Designing a nanobody against ethanolamine utilization protein EutQ

The surface this nanobody covers on EutQ, an ethanolamine utilization protein from Alphaproteobacteria, is a patch of strands bordered by loops and a little helix. It offers aromatic rings, prolines and several charged side chains. All structures and outcomes here are model predictions, and none comes from an experiment.

Target sequence: MTSTEKTPPRVARFADLSFAPRFAYPEMCEVTEVAGLADRSELAGGFARFRAAEIPWQVRYDELILVLEGQFSVETPEGVLSAGPRDTIWLPAGTPVTYRAEDALVFYSLQPASWASAEGEA

Starting nanobody: QVQLVESGGGLVQAGGTLKLSCAASGSSFTIINMAWYRQAPGKQRELVASIFENGYTKYADSVKGRFTISKDNAENTLYLRMNSLKPEDTAVYYCKANVLRGEDLYDYWGQGTQVTVSS

Co-folded model of the target and the binder:
Amino acid sequence: MTSTEKTPPRVARFADLSFAPRFAYPEMCEVTEVAGLADRSELAGGFARFRAAEIPWQVRYDELILVLEGQFSVETPEGVLSAGPRDTIWLPAGTPVTYRAEDALVFYSLQPASWASAEGEA
Amino acid sequence: QVQLVESGGGLVQAGGTLKLSCAASGSSFTIINMAWYRQAPGKQRELVASIFENGYTKYADSVKGRFTISKDNAENTLYLRMNSLKPEDTAVYYCKANVLRGEDLYDYWGQGTQVTVSS
């Protein structure tokens, strides 16, 4: 058995997903990863739900965000990036951001999936 | 855990200058953002200035051009240089750190340092 094999192709049914708190802000952000490091994938993706959110972050990965519901804003040094349903936001690794939303659902995809291991913990 | 200790507050005449410091200590961690907040009696705590890991800075409109936030990564110390102080700047000033461990963010706050600006 090798530990490097990826999990098989599958469908993640949205109705079956369970969201869990993300960051130290559980009332503002919940996520459910649908594929990532546990699959031995190079990228990770999932859904994030934001409620009355104001979350500072510095992006540790290259990231695409697709807005599915509501309005989602990312404050950056280049200005505020505002997006609604079907809009996408590109955030390169290193970007200082503040995520802002009253009520939004997004899909995110990021690379590398192993970003947290690179922060000095294995 | 992370401990934040502020210093440098005091009493100063209007138009004067103060430099606040915040020393961060603790076990291994990554600081995403550090900030100065202030709270005057009977008022809500408000953001004064923040600095991100990469050095990008933000300031409240009321302090732009008068205050400068900076950090010294070698000493794990955050600074706020306050010039042209006004009586309206009187408040307790708090240091905040936004700390990454693994995939999680944590907020840490200092105990505060009093700044009093007399007219």
């Amino acid at each position: 058995m090798t530990s490097t094999e990826k999990t098989p192709p599958r469908v993640a049914r949205f109705a079956d997903l369970s969201f869990a708190p993300r960051f130290a802000y559980p009332e503002m952000c919940e996520v459910t990863e649908v594929a990532g490091l546990a699959d031995r994938s190079e990228l990770a993706g999932g859904f994030a739900r934001f409620r009355a959110a104001e979350i500072p972050w510095q992006v540790r990965y290259d990231e695409l965000i697709l807005v599915l519901e509501g309005q989602f804003s990312v404050e950056t040094p280049e200005g505020v990036l505002s997006a609604g349903p079907r809009d996408t936001i590109w955030l390169p690794a290193g970007t200082p951001v503040t995520y802002r939303a009253e009520d939004a659902l997004v899909f995110y995809s990021l690379q590398p999936a192993s970003w947290a291991s690179a922060e000095g913990e294995a | 855990q992370v401990q934040l200790v502020e210093s440098g507050g005091g009493l100063v005449q209007a138009g004067g200058t103060l430099k606040l410091s915040c020393a961060a200590s603790g076990s291994s961690f990554t600081i995403i953002n550090m900030a100065w907040y202030r709270q005057a009696p009977g008022k809500q705590r408000e953001l004064v200035a923040s600095i991100f890991e990469n050095g990008y800075t933000k300031y409240a409109d009321s302090v732009k051009g008068r205050f400068t936030i900076s950090k010294d990564n070698a000493e794990n110390t955050l600074y706020l240089r306050m010039n042209s102080l006004k009586p309206e700047d009187t408040a307790v000033y708090y240091c905040k750190a936004n700390v990454l461990r693994g995939e999680d963010l944590y907020d840490y706050w200092g105990q505060g340092t009093q700044v009093t600006v007399s007219s």

Numbering runs sequentially along each chain and follows no antibody scheme. Target residues are labelled as such, and all others belong to the binder. Each variant is built from and compared with the parent, the best design so far.

Tyr56 in CDR2 rests against target Pro77 and Pro96. What does Tyr56His do?

Result: Computed binding goes down, and the parent stays. No reliable pose emerges, but the smaller, more polar ring may cover the prolines less well.

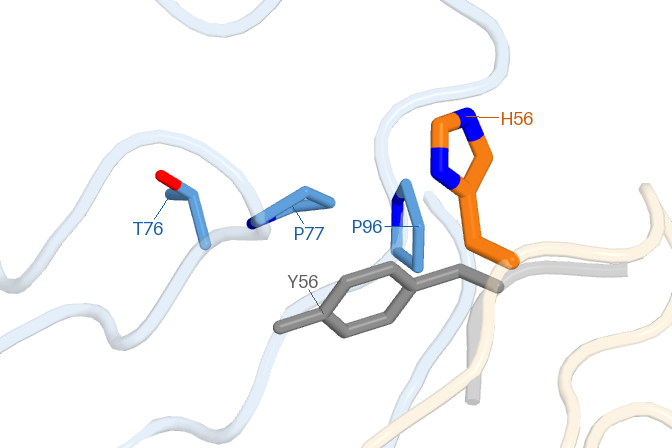
Tyr56His near target Pro77 and Pro96, with the old side chain gray, the new one orange and target residues blue. Throughout, dashed lines are the polar contacts of just the one model drawn; only those that persist from model to model count as bonds in the text.

Thr30 in CDR1 grazes target Arg60 and Glu119, and Phe52 in CDR2 meets target Pro96. In CDR3, Leu105 lies against target Phe23, Tyr25 and Trp57, while Tyr106 has no lasting contact. How does Thr30Ala + Phe52Met + Leu105Phe + Tyr106Asp fare?

Result: It scores far below the parent. Without a dependable pose, no single substitution can be blamed.

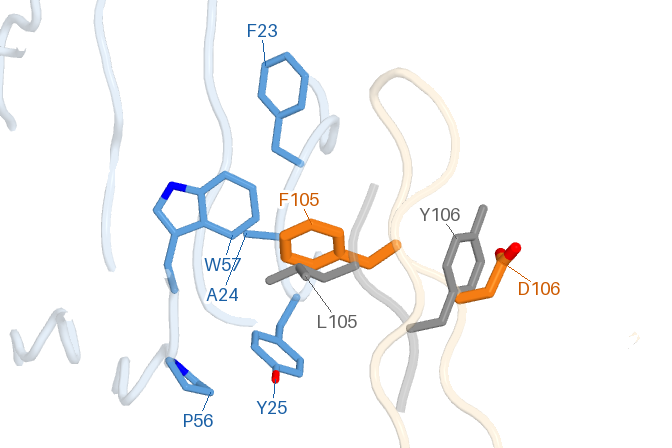
Leu105Phe and Tyr106Asp near target Phe23, Tyr25 and Trp57.

Asp104 in CDR3 has no stable partner on the target. Does Asp104Gln matter?

Result: Computed binding is essentially unchanged, and Asp104 stays. The glutamine only brushes target Phe23, suggesting that this side chain contributes little.

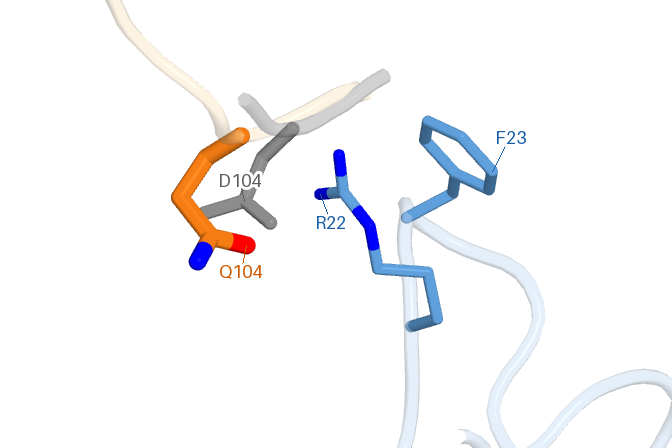
Asp104Gln near target Arg22 and Phe23.

What if Leu105Ile reshapes the side chain lying against target Phe23, Tyr25 and Trp57?

Result: The variant scores level with the parent and is not adopted. Isoleucine trades target Tyr25 for target Ala24, while Leu100 loses target Arg60 and Glu103 loses target Trp115. The patch seems to tolerate another aliphatic shape.

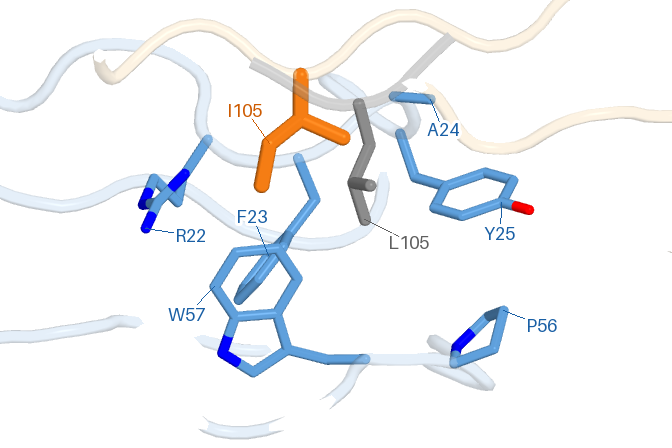
Leu105Ile near target Phe23, Ala24, Tyr25 and Trp57.

How does Leu105Arg do among those same target rings?

Result: It is predicted to bind far more weakly and cannot be placed reliably. Burying a charge in this largely hydrophobic patch is probably costly.

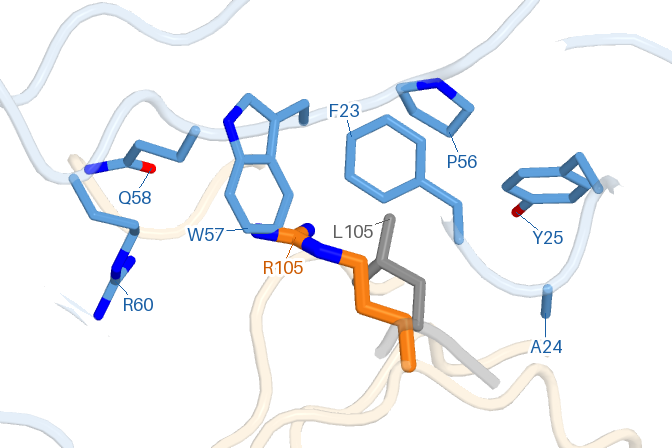
Leu105Arg laid onto the parent's pose, near target Phe23, Tyr25 and Trp57.

Phe52 leans on target Pro96. What follows from Phe52Trp?

Result: Computed binding goes up sharply, and this variant becomes the parent. Tryptophan keeps the proline contact and adds a hydrogen bond to the backbone of target Trp57. Its ring NH, a donor that phenylalanine lacks, likely explains the gain.

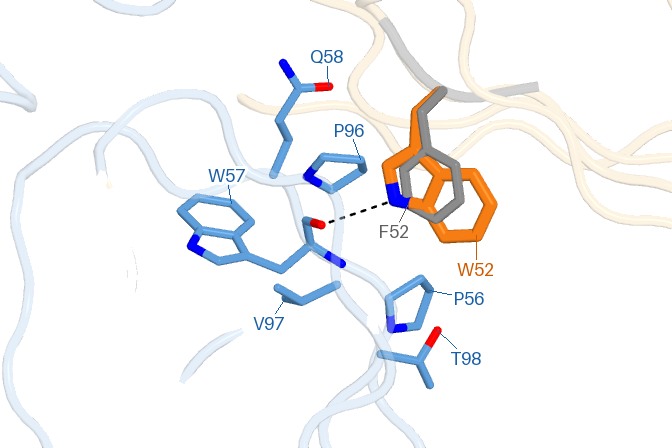
Phe52Trp near target Trp57 and Pro96.

Beside Trp52 and its new bond, Glu53 hydrogen-bonds through backbone with target Gln58 and forms a salt bridge with target Arg60. Lys58, also in CDR2, pairs with target Glu75, and Gly102 in CDR3 skims target Trp115, Ala116, Glu119 and Gly120. What about Trp52Tyr + Glu53His + Lys58Gln + Gly102Arg?

Result: It comes out far behind in the prediction, with no trustworthy pose. Removing the salt-bridging charges along with the tryptophan is a plausible cause.

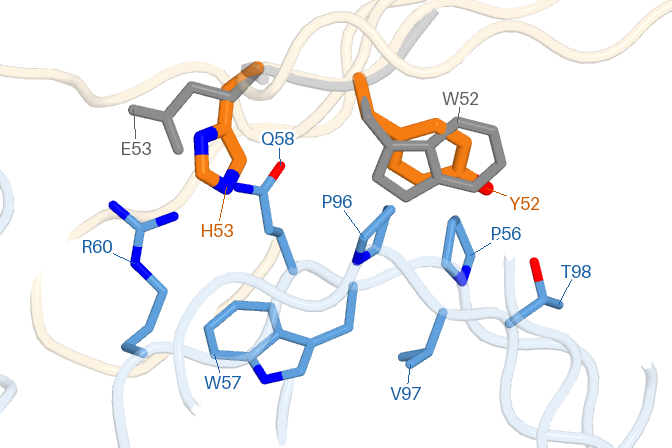
Trp52Tyr and Glu53His laid onto the parent's pose, near target Trp57, Arg60 and Pro96.

Ile32 in CDR1 sits against target Trp57, Gln58 and Arg60. How does Ile32Glu compare?

Result: It underperforms heavily in silico, and its placement is uncertain. Any attraction to the target arginine apparently fails to repay the loss of a nonpolar contact.

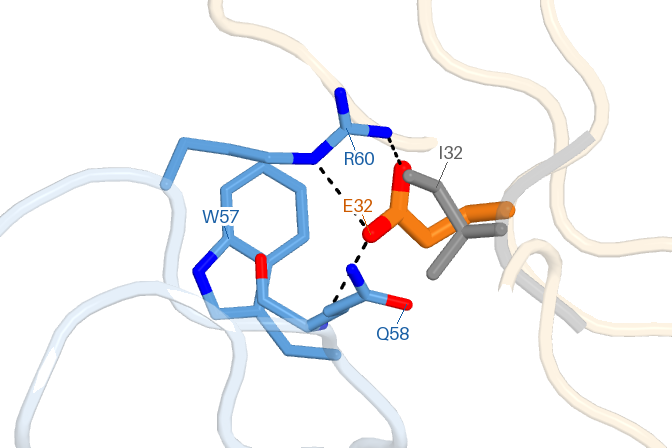
Ile32Glu near target Trp57, Gln58 and Arg60.

Ile32 touches target Trp57, and Tyr56 covers target Pro77 and Pro96. In CDR3, Asn98 hydrogen-bonds to target Tyr25, and Leu100 meets target Trp57 and Glu119. Where does Ile32Phe + Tyr56Leu + Asn98Asp + Leu100Met land?

Result: It scores far below the parent. Several contacts are altered together, and no clear pose shows which matters.

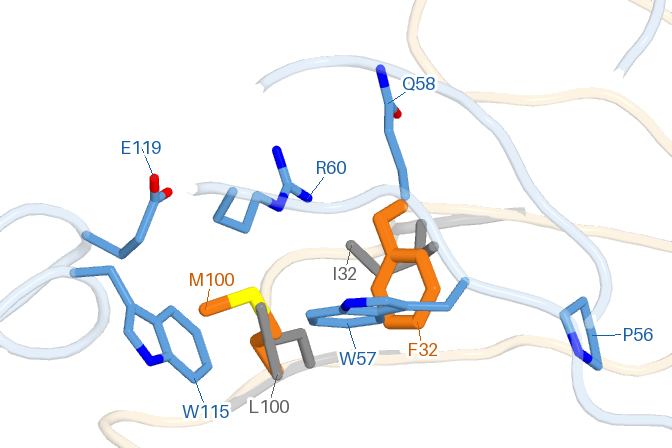
Leu100Met and Ile32Phe near target Trp57, Arg60 and Glu119.

Ser28 in CDR1 just reaches target Gly120 and Glu121, Trp52 and Tyr56 share target Pro96, and Lys58 pairs with target Glu75. What does Ser28Phe + Trp52Tyr + Tyr56Ser + Lys58Leu bring?

Result: Computed binding goes down steeply. The pose is unresolved, though less aromatic cover and a missing salt bridge could both contribute.

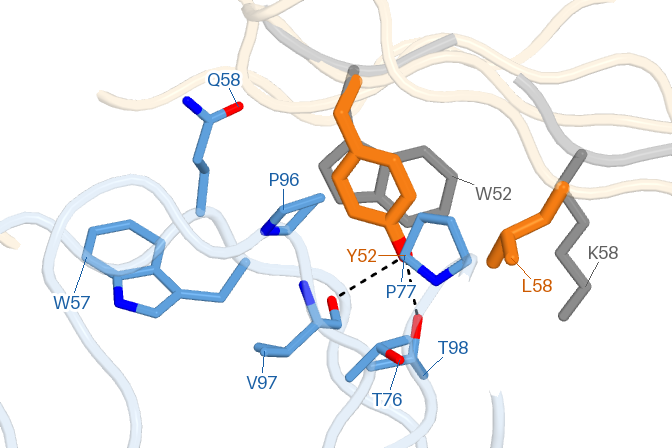
Trp52Tyr and Lys58Leu near target Trp57, Pro77 and Pro96.

Asn33 in CDR1 makes no persistent contact with the target. What happens with Asn33Tyr?

Result: The variant outperforms the parent in silico and replaces it. Tyr33 reaches target Pro56, probably filling space that asparagine leaves open. Elsewhere, Leu100 gains target Trp115 and Tyr106 gains target Ala24, while Ile32 loses target Gln58.

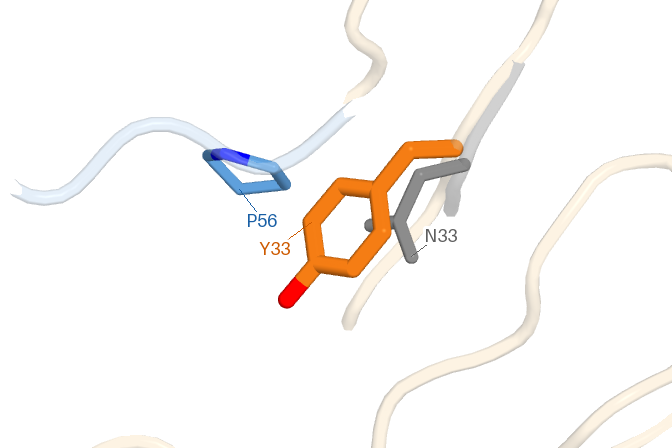
Asn33Tyr near target Pro56.

Trp52 now bonds to the backbone of target Trp57 and Val97, and Asn54 in CDR2 engages target Gln58. Leu100 contacts target Trp57 and Trp115, and Asp104 grazes target Arg22. How does Trp52Tyr + Asn54Tyr + Leu100Tyr + Asp104Glu perform?

Result: Much weaker binding is predicted, with no settled pose. Tyrosine may be unable to reproduce the bonds of Trp52, but that substitution is not isolated here.

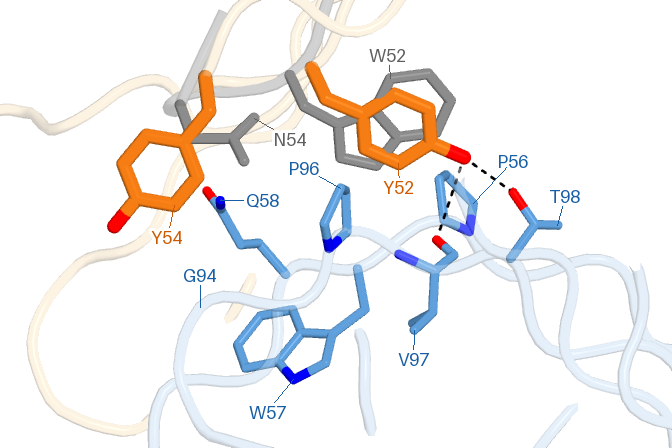
Trp52Tyr and Asn54Tyr near target Trp57, Gln58 and Val97.

Tyr33 rests on target Pro56, Trp52 bonds to target backbone, Leu105 sits among the target rings, and Tyr106 touches target Ala24. What comes of Tyr33Leu + Trp52Phe + Leu105Phe + Tyr106Gly?

Result: In the prediction, it comes out far behind. Phe105 keeps the leucine's contacts, but Leu33 and Gly106 hardly reach their partners, and Phe52 meets target Pro96 without hydrogen bonding. These losses seem to outweigh new contacts at Thr30 and Ile32.

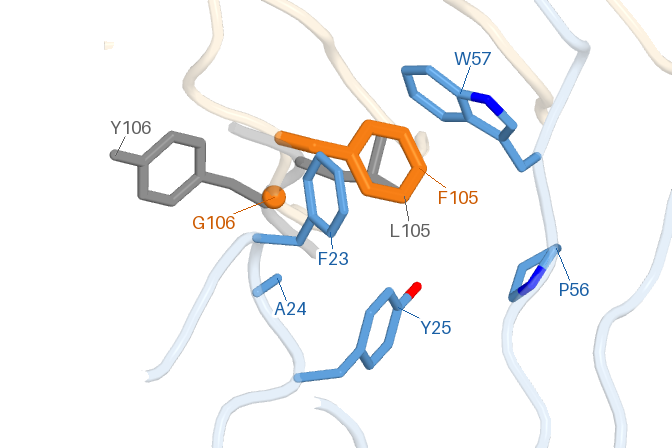
Leu105Phe and Tyr106Gly near target Phe23, Ala24 and Tyr25.

Ile32 and Leu100 both press on target Trp57, while Thr30 skims target Arg60 and Gly102 skims target Trp115 and Ala116. What is the effect of Thr30Phe + Ile32Thr + Leu100Tyr + Gly102Arg?

Result: Computed binding goes far down. Phe30 settles on target Arg60, Tyr100 spreads to target Ala116 and Glu119, and Asp104 gains a salt bridge with target Arg22. However, Thr32 only grazes target Trp57, Glu103 leaves target Trp115, and Asp107 loses its hydrogen bond to target Tyr25. The added contacts apparently cannot replace these.

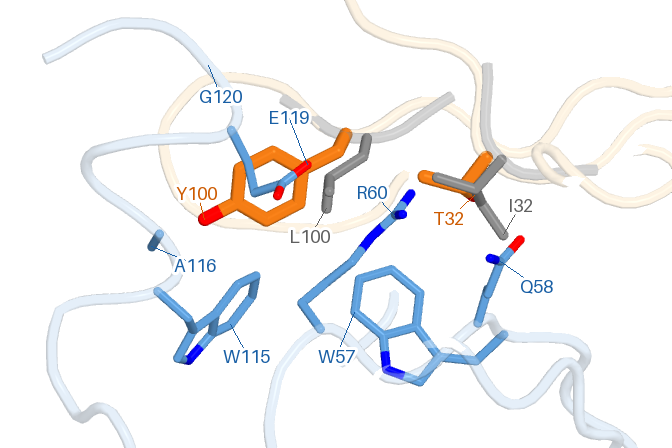
Leu100Tyr and Ile32Thr near target Trp57, Arg60 and Trp115.

Asn54 engages target Gln58, Leu100 touches target Trp57 and Trp115, and Asn98 and Asp107 in CDR3 hydrogen-bond to target Tyr25. How about Asn54Leu + Asn98Glu + Leu100Ser + Asp107Ser?

Result: It underperforms by a wide margin in silico. No firm pose is found, but the small serines may leave the target rings poorly covered.

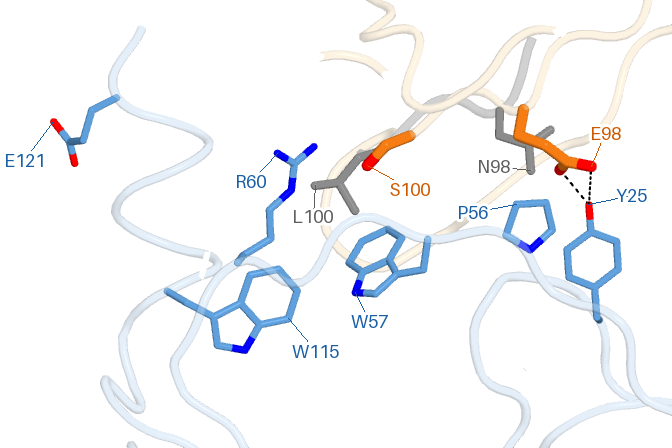
Leu100Ser and Asn98Glu near target Tyr25, Trp57 and Trp115.

Ile32 lies against target Trp57. What does swapping in its isomer, Ile32Leu, do?

Result: The variant scores below the parent. Leucine touches target Trp57 and Gln58, while Tyr106 loses target Ala24. The contacts do not clearly explain the drop, though isoleucine's branching may fit better.

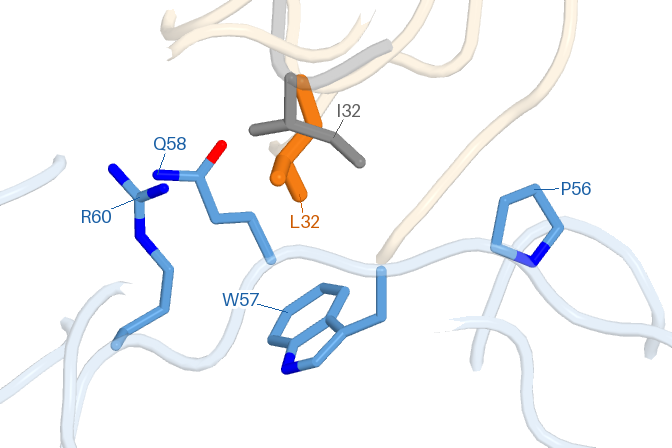
Ile32Leu near target Trp57 and Gln58.

Asn54 meets target Gln58, and Glu103 in CDR3 touches target Arg22, Trp115 and Ala116. Leu105 sits among the target rings, and Asp107 bonds to target Tyr25. How does Asn54Leu + Glu103Pro + Leu105Met + Asp107Glu fare?

Result: It is predicted to bind more tightly and becomes the parent. Leu54 gives up a hydrogen bond but contacts target Gln58 and Gly94. Pro103 and Glu107 keep their predecessors' contacts, and Met105 keeps the rings while losing a backbone bond to target Ala24. Thr30 and Lys96 gain hydrogen bonds to target Gly120 and Tyr25, respectively, while Leu100 and Tyr106 lose some packing. Proline may stiffen CDR3, but no substitution can be credited alone.

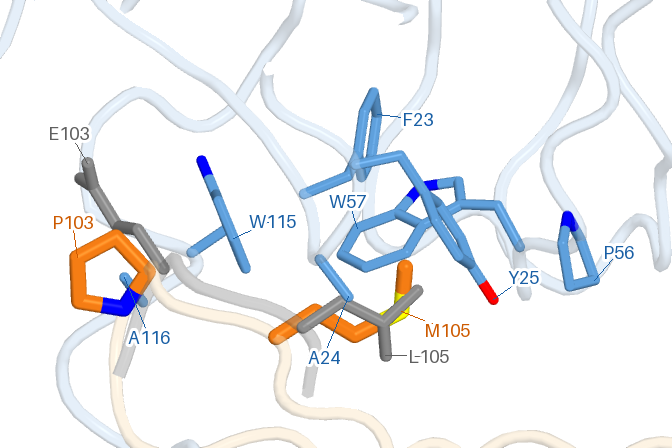
Leu105Met and Glu103Pro near target Phe23, Tyr25, Trp57 and Trp115.

Tyr33 covers target Pro56, and Leu100 meets target Trp57, Arg60 and Glu119. Gly102 shares a backbone hydrogen bond with target Glu119, and Tyr106 brushes target Ala24. Where does Tyr33Arg + Leu100Phe + Gly102Asn + Tyr106Arg land?

Result: It scores far below the parent. Arg33, Phe100 and Arg106 all find target contacts, but the hydrogen bonds from positions 30, 52 and 102 to target backbone disappear, which likely accounts for the fall.

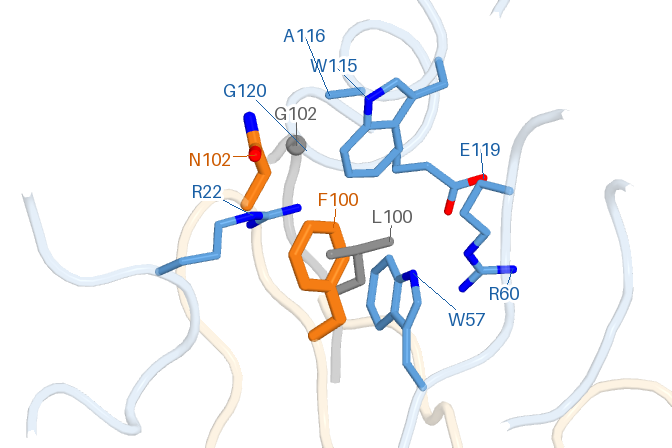
Leu100Phe and Gly102Asn near target Trp57, Trp115 and Glu119.

The best design overall carries Asn33Tyr + Phe52Trp + Asn54Leu + Glu103Pro + Leu105Met + Asp107Glu. It is predicted to bind far more tightly than the starting nanobody, with a confidently modelled interface.

Final nanobody: QVQLVESGGGLVQAGGTLKLSCAASGSSFTIIYMAWYRQAPGKQRELVASIWELGYTKYADSVKGRFTISKDNAENTLYLRMNSLKPEDTAVYYCKANVLRGPDMYEYWGQGTQVTVSS

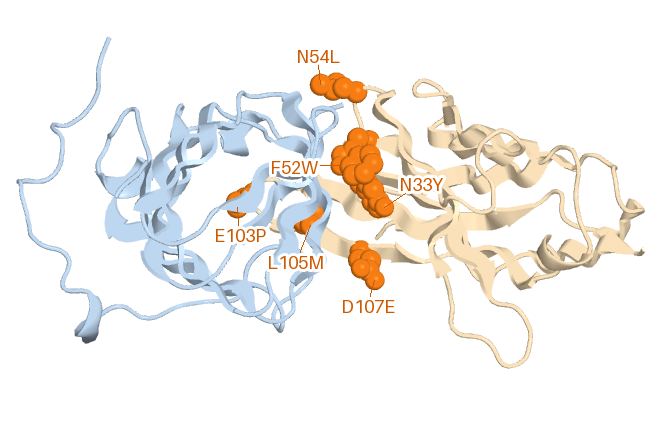
The final complex, with the target pale blue, the binder pale orange and side chains that differ from the start as orange spheres.

The predictions favor large aromatic side chains against the target's prolines. The clearest cases are Trp52, which also bonds to target backbone, Tyr33 and Tyr56. Around target Trp57 they favor nonpolar, nonaromatic side chains: isoleucine at 32, leucine, isoleucine or methionine at 105, and, on evidence from combined substitutions only, leucine at 100. The favored design also keeps Glu53 and Lys58 opposite target Arg60 and Glu75, and offers target Tyr25 hydrogen bonds from Lys96, Asn98 and Glu107, though none of these is tested alone.

The predictions argue against glutamate or even leucine at 32, arginine at 105 and histidine at 56. They also disfavor every tested combination that replaces Trp52 or Leu100, even when new contacts appear elsewhere.